# Side-chain substitutions in a nanobody against a gamma-butyrobetaine hydroxylase-like domain

A helical glutamate, its acidic side chain set among aromatic and aliphatic neighbours, marks the site studied here on a gamma-butyrobetaine hydroxylase-like N-terminal domain-containing protein. The binder is a nanobody (VHH). Every structure and outcome below is predicted, and none rests on a binding measurement.

Target sequence: MLSNDLASAGVSAMPSPPKLRQLERRETDMVLRWKDDSEHTLTYVEMRYWCPCANCKPRREVASRAKALRDEIDRLRNEKPKAENVGGYGIRFTFNSGCNSGIWSTDRLHAIATGSPEPDSL

Starting nanobody: DVQLVESGGGLVHPGGSLRLSCAASGRSISRYVVGWFRQAPGKDREFVAAITYLFGNTYYADSVQGRFTISRDNDKNSVYLQMNSLKPEDTAVYYCAARRGSGISIYPEYYDYWGRGTQVTVSS

Predicted starting complex, target first:
């Protein structure tokens, strides 16, 4: 490329995550519908793996611990979590068979659905 | 980057079966949701099936539920689509696609890597 454009050093701007329009909770997964009209489906076991709480986050940071966490979640019967709004800025999901102390921002849900919410630990 | 190559397409009579393979190279697909899409002549590319990487959960379009089965084999860096009870309306080019993220999407624009496709024709 032989561009003399002063903007040639720029990279594409990362768009802000869209705002959540609707969260439809089904028996084994939930559908996230965003204000940009995109939609994604997350199973509850995948959500459980990405719980943001202080107990779960360190377990994902080492490959062997992450595998153990996945094996534990896979062995447990996952149920539809209870959900409650927390101060207008997050959602608490309570898993009967797992951690119930995580508060989930909608930005985190979007990151889980579309990429990685954390540095690559797998 | 991950490169995807589909194979296994062909001509089959109605009621028959085909198995599509999606072989990945360049990177392991162990961190990617993989989906199958199809495009019939004159139509938009439509979602067929997807499989997640963390727990292998599968999703299907209503039109193929119960007839198609998606599976993955991370050791072979491959994903498969078993297609049974094929109908003329299944005729299309089938594409394998990969995306990062733990969730699936039925929308092609959320998949980052695509194969070139394999033709499936269901005809008498």
């Amino acid at each position: 490329m032989l561009s003399n454009d002063l903007a040639s050093a720029g990279v594409s701007a990362m768009p802000s995550p869209p705002k959540l329009r609707q969260l439809e909770r089904r028996e084994t997964d939930m559908v996230l519908r965003w204000k940009d009209d995109s939609e994604h489906t997350l199973t509850y076991v995948e959500m459980r793996y990405w719980c943001p709480c202080a107990n779960c986050k360190p377990r994902r940071e080492v490959a062997s611990r992450a595998k153990a966490l996945r094996d534990e979640i896979d062995r447990l019967r996952n149920e539809k979590p209870k959900a409650e709004n927390v101060g207008g800025y997050g959602i608490r999901f309570t898993f009967n068979s797992g951690c119930n102390s995580g508060i989930w921002s909608t930005d985190r849900l979007h990151a889980i659905a579309t990429g990685s919410p954390e540095p690559d630990s797998l | 980057d991950v490169q995807l190559v589909e194979s296994g397409g062909g001509l089959v009579h109605p009621g028959g079966s085909l198995r599509l393979s999606c072989a990945a190279s360049g990177r392991s697909i162990s961190r990617y949701v993989v989906g199958w899409f199809r495009q019939a002549p004159g139509k938009d590319r439509e979602f067929v099936a997807a499989i997640t990487y963390l727990f292998g959960n599968t999703y299907y379009a209503d039109s193929v539920q119960g007839r198609f089965t998606i599976s993955r084999d991370n050791d072979k860096n491959s994903v498969y689509l078993q297609m049974n009870s094929l109908k003329p309306e299944d005729t299309a080019v089938y594409y394998c696609a990969a995306r990062r993220g733990s969730g699936i999407s039925i929308y092609p624009e959320y998949y980052d890597y695509w194969g070139r496709g394999t033709q499936v024709t269901v005809s008498s």

Numbering is sequential along each chain and follows no antibody scheme. The glutamate is the target's Glu46, which shares a helical surface with Val45, Tyr49, Trp50, Arg70, Ile73 and Asp74. The nanobody's CDR2 covers this surface, while CDR3 reaches the target's strand residues Ser38 to Thr41 and helical residues Ile112 and Ala113. Substitutions are always in the nanobody, and each round is compared with the baseline, the best design up to that point.

1. I104V/Y110D, both in CDR3, is predicted to improve binding and becomes the baseline. Valine keeps the main-chain hydrogen bond that Ile104 makes with target Thr41. Tyr110 rests against target Ser38, whereas the smaller aspartate only grazes Glu39 and His40. Nanobody Ser102 also gains a backbone hydrogen bond to target Ala113. Smaller side chains may let the loop settle closer, but neither substitution can be credited separately.

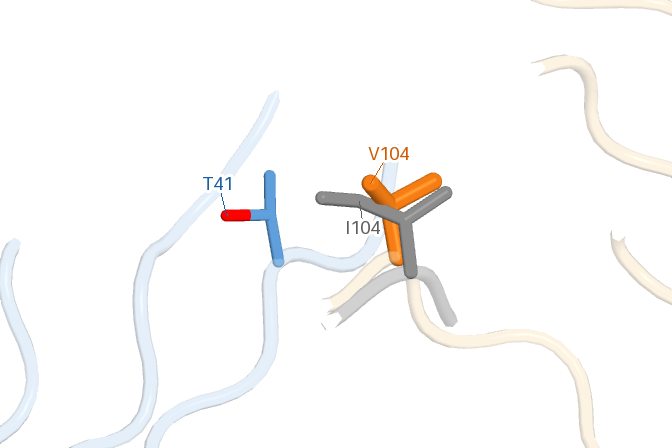
I104V beside target Thr41, with the old side chain in gray, the new one in orange and target residues in blue. The close-ups each come from a single predicted structure, whose polar contacts are dashed; the text goes by what most predictions agree on, which may be fewer bonds.

2. With G103T/Y107H in CDR3, predicted affinity decreases sharply. Gly103 hydrogen-bonds through its backbone to target Ala113 and Tyr107 lies against target Glu39, but the variant has no reliably placed complex. Glycine fits spaces and backbone angles that a branched threonine cannot, which offers one explanation, although the histidine may also contribute.

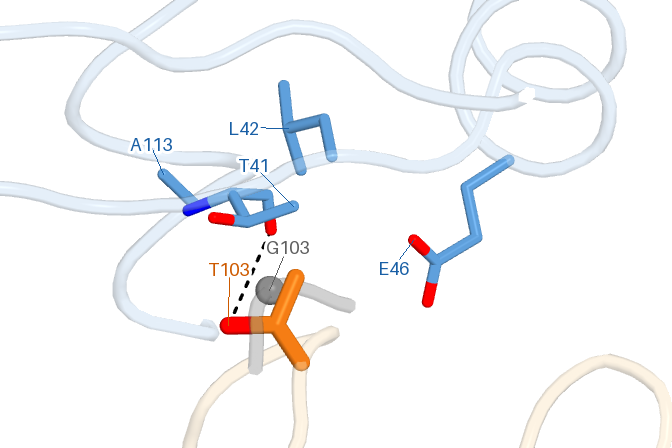
G103T with target Thr41, Leu42, Glu46 and Ala113.

3. Y59H/S102G comes out far behind in the prediction. In CDR2, Tyr59 hydrogen-bonds to target Asp29 and lies across Thr41 and Thr43, all of which the shorter histidine scarcely reaches. In CDR3, glycine gives up Ser102's hydrogen bonds to target Trp50 and Ala113 and its packing against Ile112, retaining only the backbone bond to Ile112. Either loss could account for the decline.

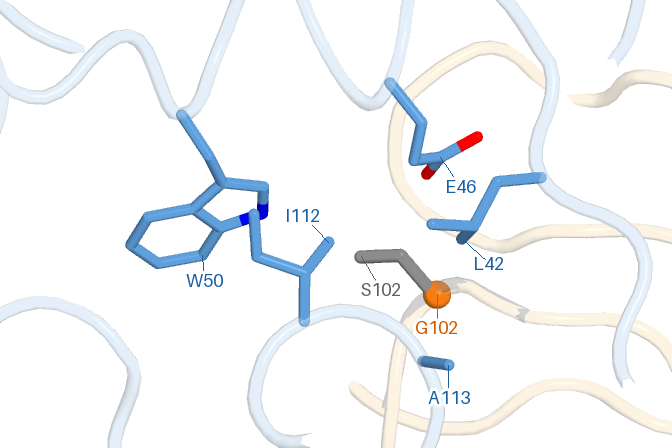
S102G with target Leu42, Glu46, Trp50, Ile112 and Ala113.

4. The calculation strongly disfavors Y53F/G101R/G103M. No dependable binding mode emerges. In the baseline, Tyr53 of CDR2 only brushes target Trp50, so its hydroxyl seems a small sacrifice. The CDR3 glycines run beside target Ile112 to Gly115, where two long side chains plausibly find no room.

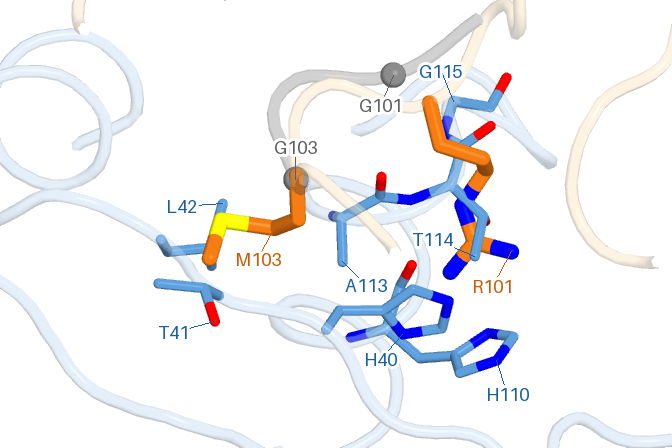
G103M and G101R, overlaid on the baseline pose, with target His40, Thr41, Leu42 and Ala113 to Gly115.

5. L54R/G103V is predicted to bind much worse. Leu54 in CDR2 nestles among target Glu46, Tyr49, Trp50 and Arg70, and the variant's position on the target is uncertain. Arginine could pair with Glu46, but it would also bring positive charge near Arg70 and displace a nonpolar contact. The simultaneous loss of Gly103 prevents a firm attribution.

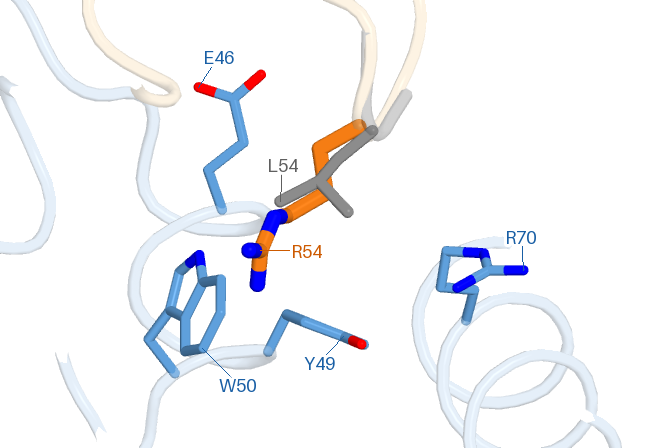
L54R, overlaid on the baseline pose, with target Glu46, Tyr49, Trp50 and Arg70.

6. T52A/Y53A/S102T is predicted to impair binding severely. Alanine removes the hydrogen bond from Thr52 in CDR2 to target Glu46, while position 53 stays marginal. Thr102 packs against target Glu46 and Trp50 and bonds to the Ile112 backbone, but lacks serine's bonds to Trp50 and Ala113. Nanobody Leu54 also loses its packing with target Glu46 and Trp50, and Asn57 its bond to Thr43, suggesting that CDR2 loosens as a whole.

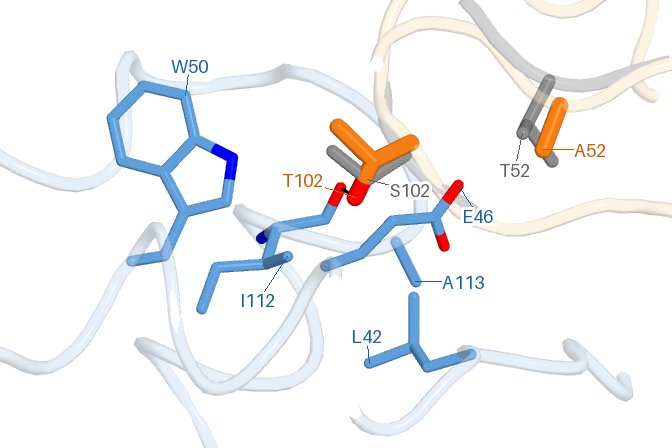
S102T and T52A with target Leu42, Glu46, Trp50, Ile112 and Ala113.

7. N57S/Y107R leaves predicted affinity essentially unchanged, and the baseline stays. Serine is apparently too short to keep the hydrogen bond from Asn57 in CDR2 to target Thr43. Arg107 exchanges tyrosine's contact with target Glu39 for a bond to the Asp37 backbone and packing against Ser38. The loss and gain may cancel, or both may be minor.

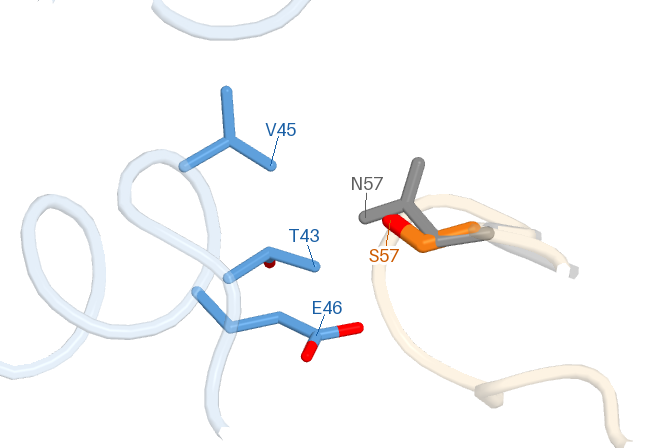
N57S with target Thr43, Val45 and Glu46.

8. For R31K/G101S/S102D, the calculation predicts far worse binding. It finds no convincing arrangement of the two chains. Lysine preserves the charge of Arg31 in CDR1, which forms a salt bridge with target Glu118 in the baseline. The CDR3 changes look more disruptive, since they add a side chain at Gly101 and place a carboxylate near target Ile112 and the acidic Glu46.

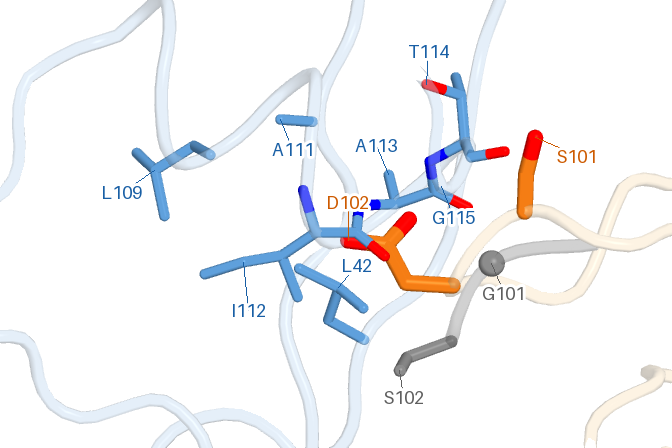
S102D and G101S, overlaid on the baseline pose, with target Leu42, Leu109 and Ala111 to Gly115.

9. T52D/V104L is heavily disfavored by the calculation. The complex becomes too uncertain to assign contacts. Aspartate replaces a hydrogen-bond donor to target Glu46 with a like charge, so repulsion is a reasonable inference. Leucine also lacks the beta branch of valine and isoleucine, which may support the backbone pairing of position 104 with target Thr41.

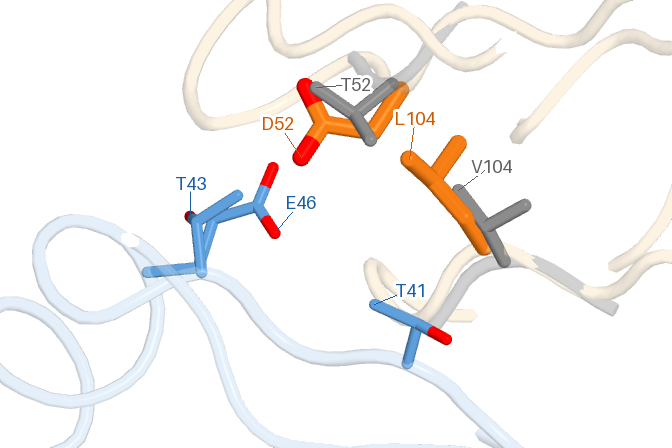
V104L and T52D, overlaid on the baseline pose, with target Thr41, Thr43 and Glu46.

10. With Y53K/Y107K, predicted affinity increases, and both lysines are carried forward. Lys107, like the earlier arginine, bonds to the target's Asp37 backbone in place of tyrosine's packing against Glu39. Position 53 moves from the fringe of target Trp50 to that of Glu46. Target Glu46 gains hydrogen bonds from nanobody Ser102 and the Leu54 backbone but loses contact with Thr52, and nanobody Asn57 loses its bond to target Thr43. Positive charge near acidic residues may help, although neither lysine forms a salt bridge.

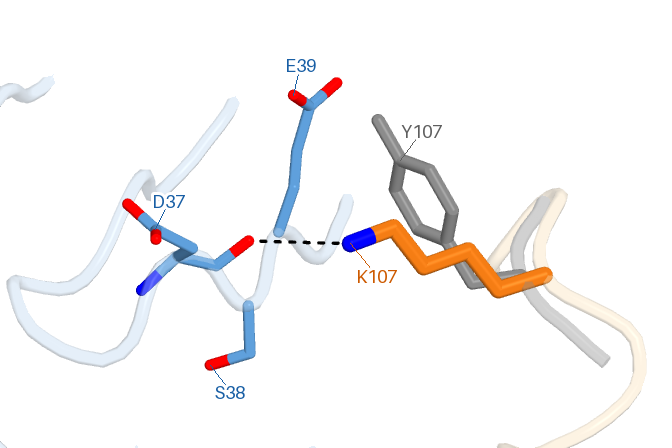
Y107K with target Asp37, Ser38 and Glu39.

11. F55W/N57Y/G103I falls far behind the baseline in the prediction. The model no longer settles on a binding mode. Phe55 in CDR2 fits among target Val45, Glu46, Tyr49, Arg70, Ile73 and Asp74, a space that tryptophan may overfill. Bulk also increases at position 57, beside target Thr43, and at position 103, so crowding could arise at any of them.

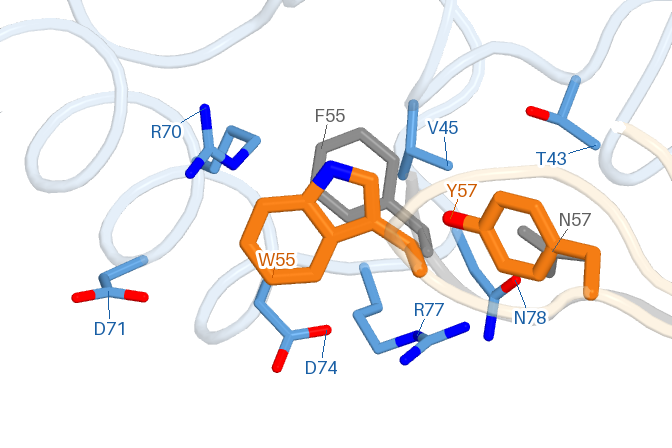
F55W and N57Y, overlaid on the baseline pose, with target Thr43, Val45, Arg70, Asp74 and Arg77.

12. Predicted affinity decreases steeply with Y59R/G101S. No trustworthy complex results. Arginine might complement target Asp29, but it lacks the ring that Tyr59 lays over target Thr41 and Thr43. Serine at 101 recurs from round 8, again consistent with limited room beside target Ile112 to Gly115, though again not tested alone.

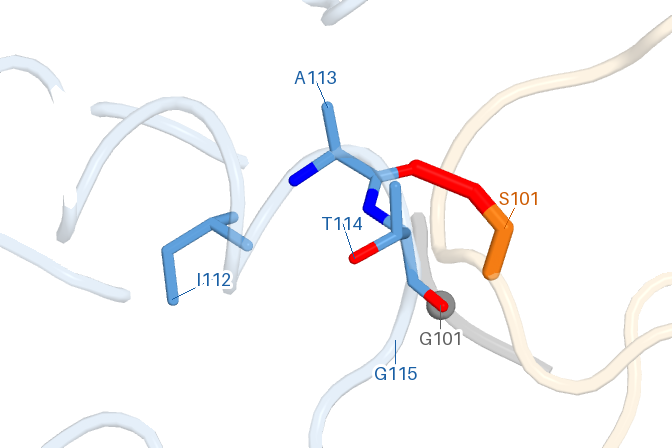
G101S with target Ile112, Ala113, Thr114 and Gly115.

13. T52S/G103R is predicted to impair binding greatly. The variant cannot be placed with any certainty. Thr52 makes only glancing contact with target Thr43 and Glu46 in this baseline, and serine keeps its hydroxyl. Suspicion therefore falls on the arginine, introduced where the glycine backbone meets target Ala113.

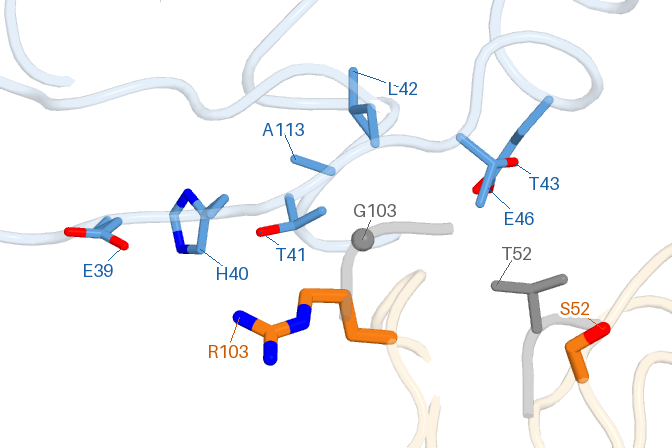
G103R and T52S with target Glu39 to Thr43, Glu46 and Ala113.

14. The prediction puts Y59D/G103N far behind. Its binding mode is again unresolved. Aspartate removes the Tyr59 ring and sets a negative charge near target Asp29. Asparagine extends the pattern at position 103, where polar, nonpolar and charged replacements all accompany a poorly defined complex. This suggests that any side chain there is a burden, although each comes with other substitutions.

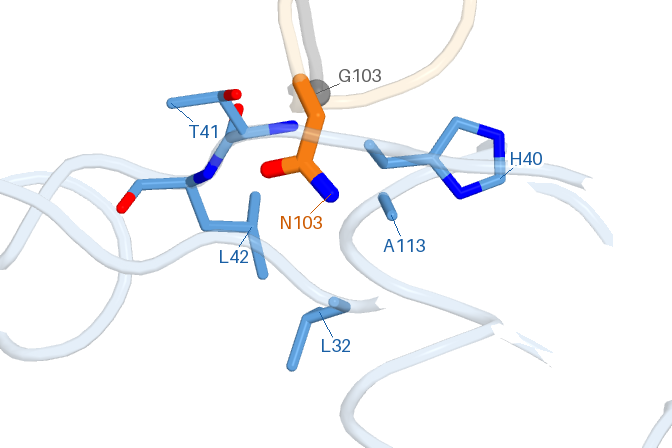
G103N, overlaid on the baseline pose, with target Leu32, His40, Thr41, Leu42 and Ala113.

15. S28P/V33S/R99L is favored by the calculation and becomes the baseline. In CDR3, leucine trades Arg99's hydrogen bond to the target's Ala113 backbone for packing against Thr114. Nanobody Thr52 regains its packing and hydrogen bond with target Glu46, and the Phe55 backbone bonds to that glutamate too. Positions 28 and 33 in CDR1 make no lasting target contact before or after, so contacts cannot explain any part they play.

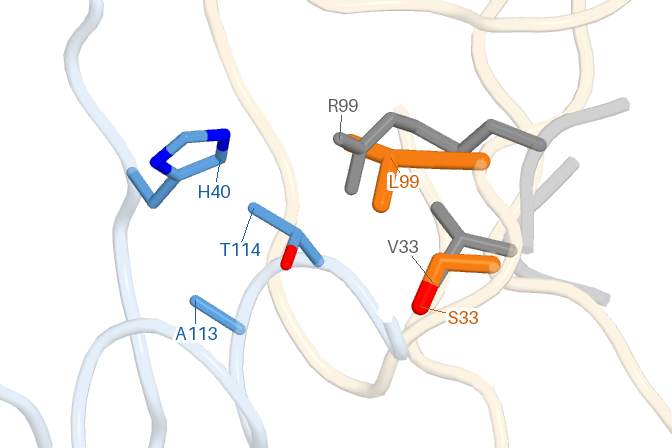
R99L and V33S with target His40, Ala113 and Thr114.

16. K53H/L99F is predicted to bind far worse and is not retained. Histidine, like lysine, only skims target Glu46, and phenylalanine, like leucine, lies against target Thr114. Nanobody Ser102 shifts its hydrogen bond from target Glu46 to Trp50, and Leu54 gains packing against Trp50. Reduced positive charge or the larger ring may matter, but these modest contact changes do not explain so large a decline.

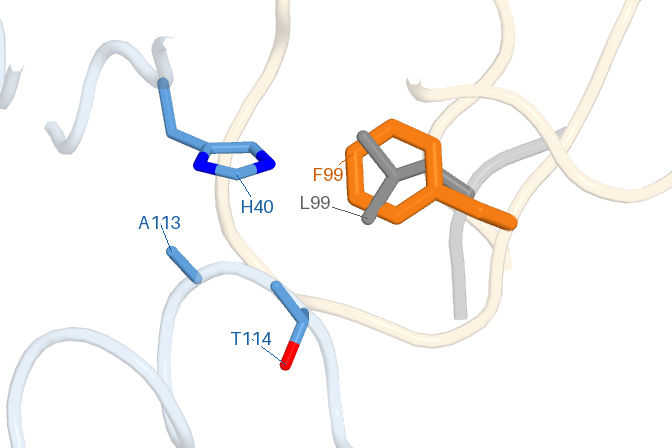
L99F with target His40, Ala113 and Thr114.

The best design overall is that of round 15, which carries S28P/V33S/Y53K/R99L/I104V/Y107K/Y110D. It is predicted to bind far better than the starting nanobody, and its modelled interface is well defined.

Final nanobody: DVQLVESGGGLVHPGGSLRLSCAASGRPISRYSVGWFRQAPGKDREFVAAITKLFGNTYYADSVQGRFTISRDNDKNSVYLQMNSLKPEDTAVYYCAALRGSGVSIKPEDYDYWGRGTQVTVSS

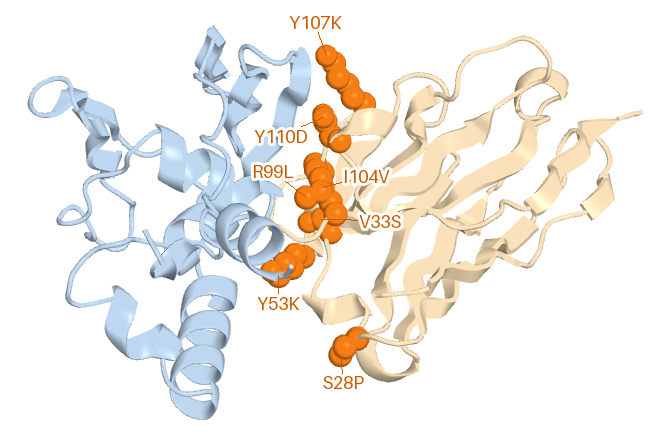
The final complex, with the target in pale blue, the nanobody in pale orange and side chains that differ from the start as orange spheres.

Because substitutions are always combined, the preferences of individual positions remain inferences. On the helical surface, the predictions favor surrounding target Glu46 with neutral hydrogen-bond donors, namely the hydroxyls of nanobody Thr52 and Ser102 and the backbone of Leu54 and Phe55. Those last two residues supply nonpolar packing against target Tyr49, with the phenylalanine also reaching Val45 and Ile73. Tyrosine at 59 suits the target's strands, where it covers Thr41 and Thr43 and bonds to Asp29.

In CDR3, the predictions favor a slender Gly101–Ser102–Gly103 segment whose backbone bonds to target Ile112, Ala113 and Thr114. It is flanked by leucine at 99, against target Thr114, and valine at 104, paired with target Thr41. Lysine at 107 and aspartate at 110 meet the target's Asp37 to Glu39 stretch, and lysine at 53 sits near Glu46. The changes to avoid, on this computed evidence, are side chains at 101 or 103, acidic residues at 52, 59 or 102, loss of the Tyr59 ring, arginine at 54, and larger rings at 55 or 99.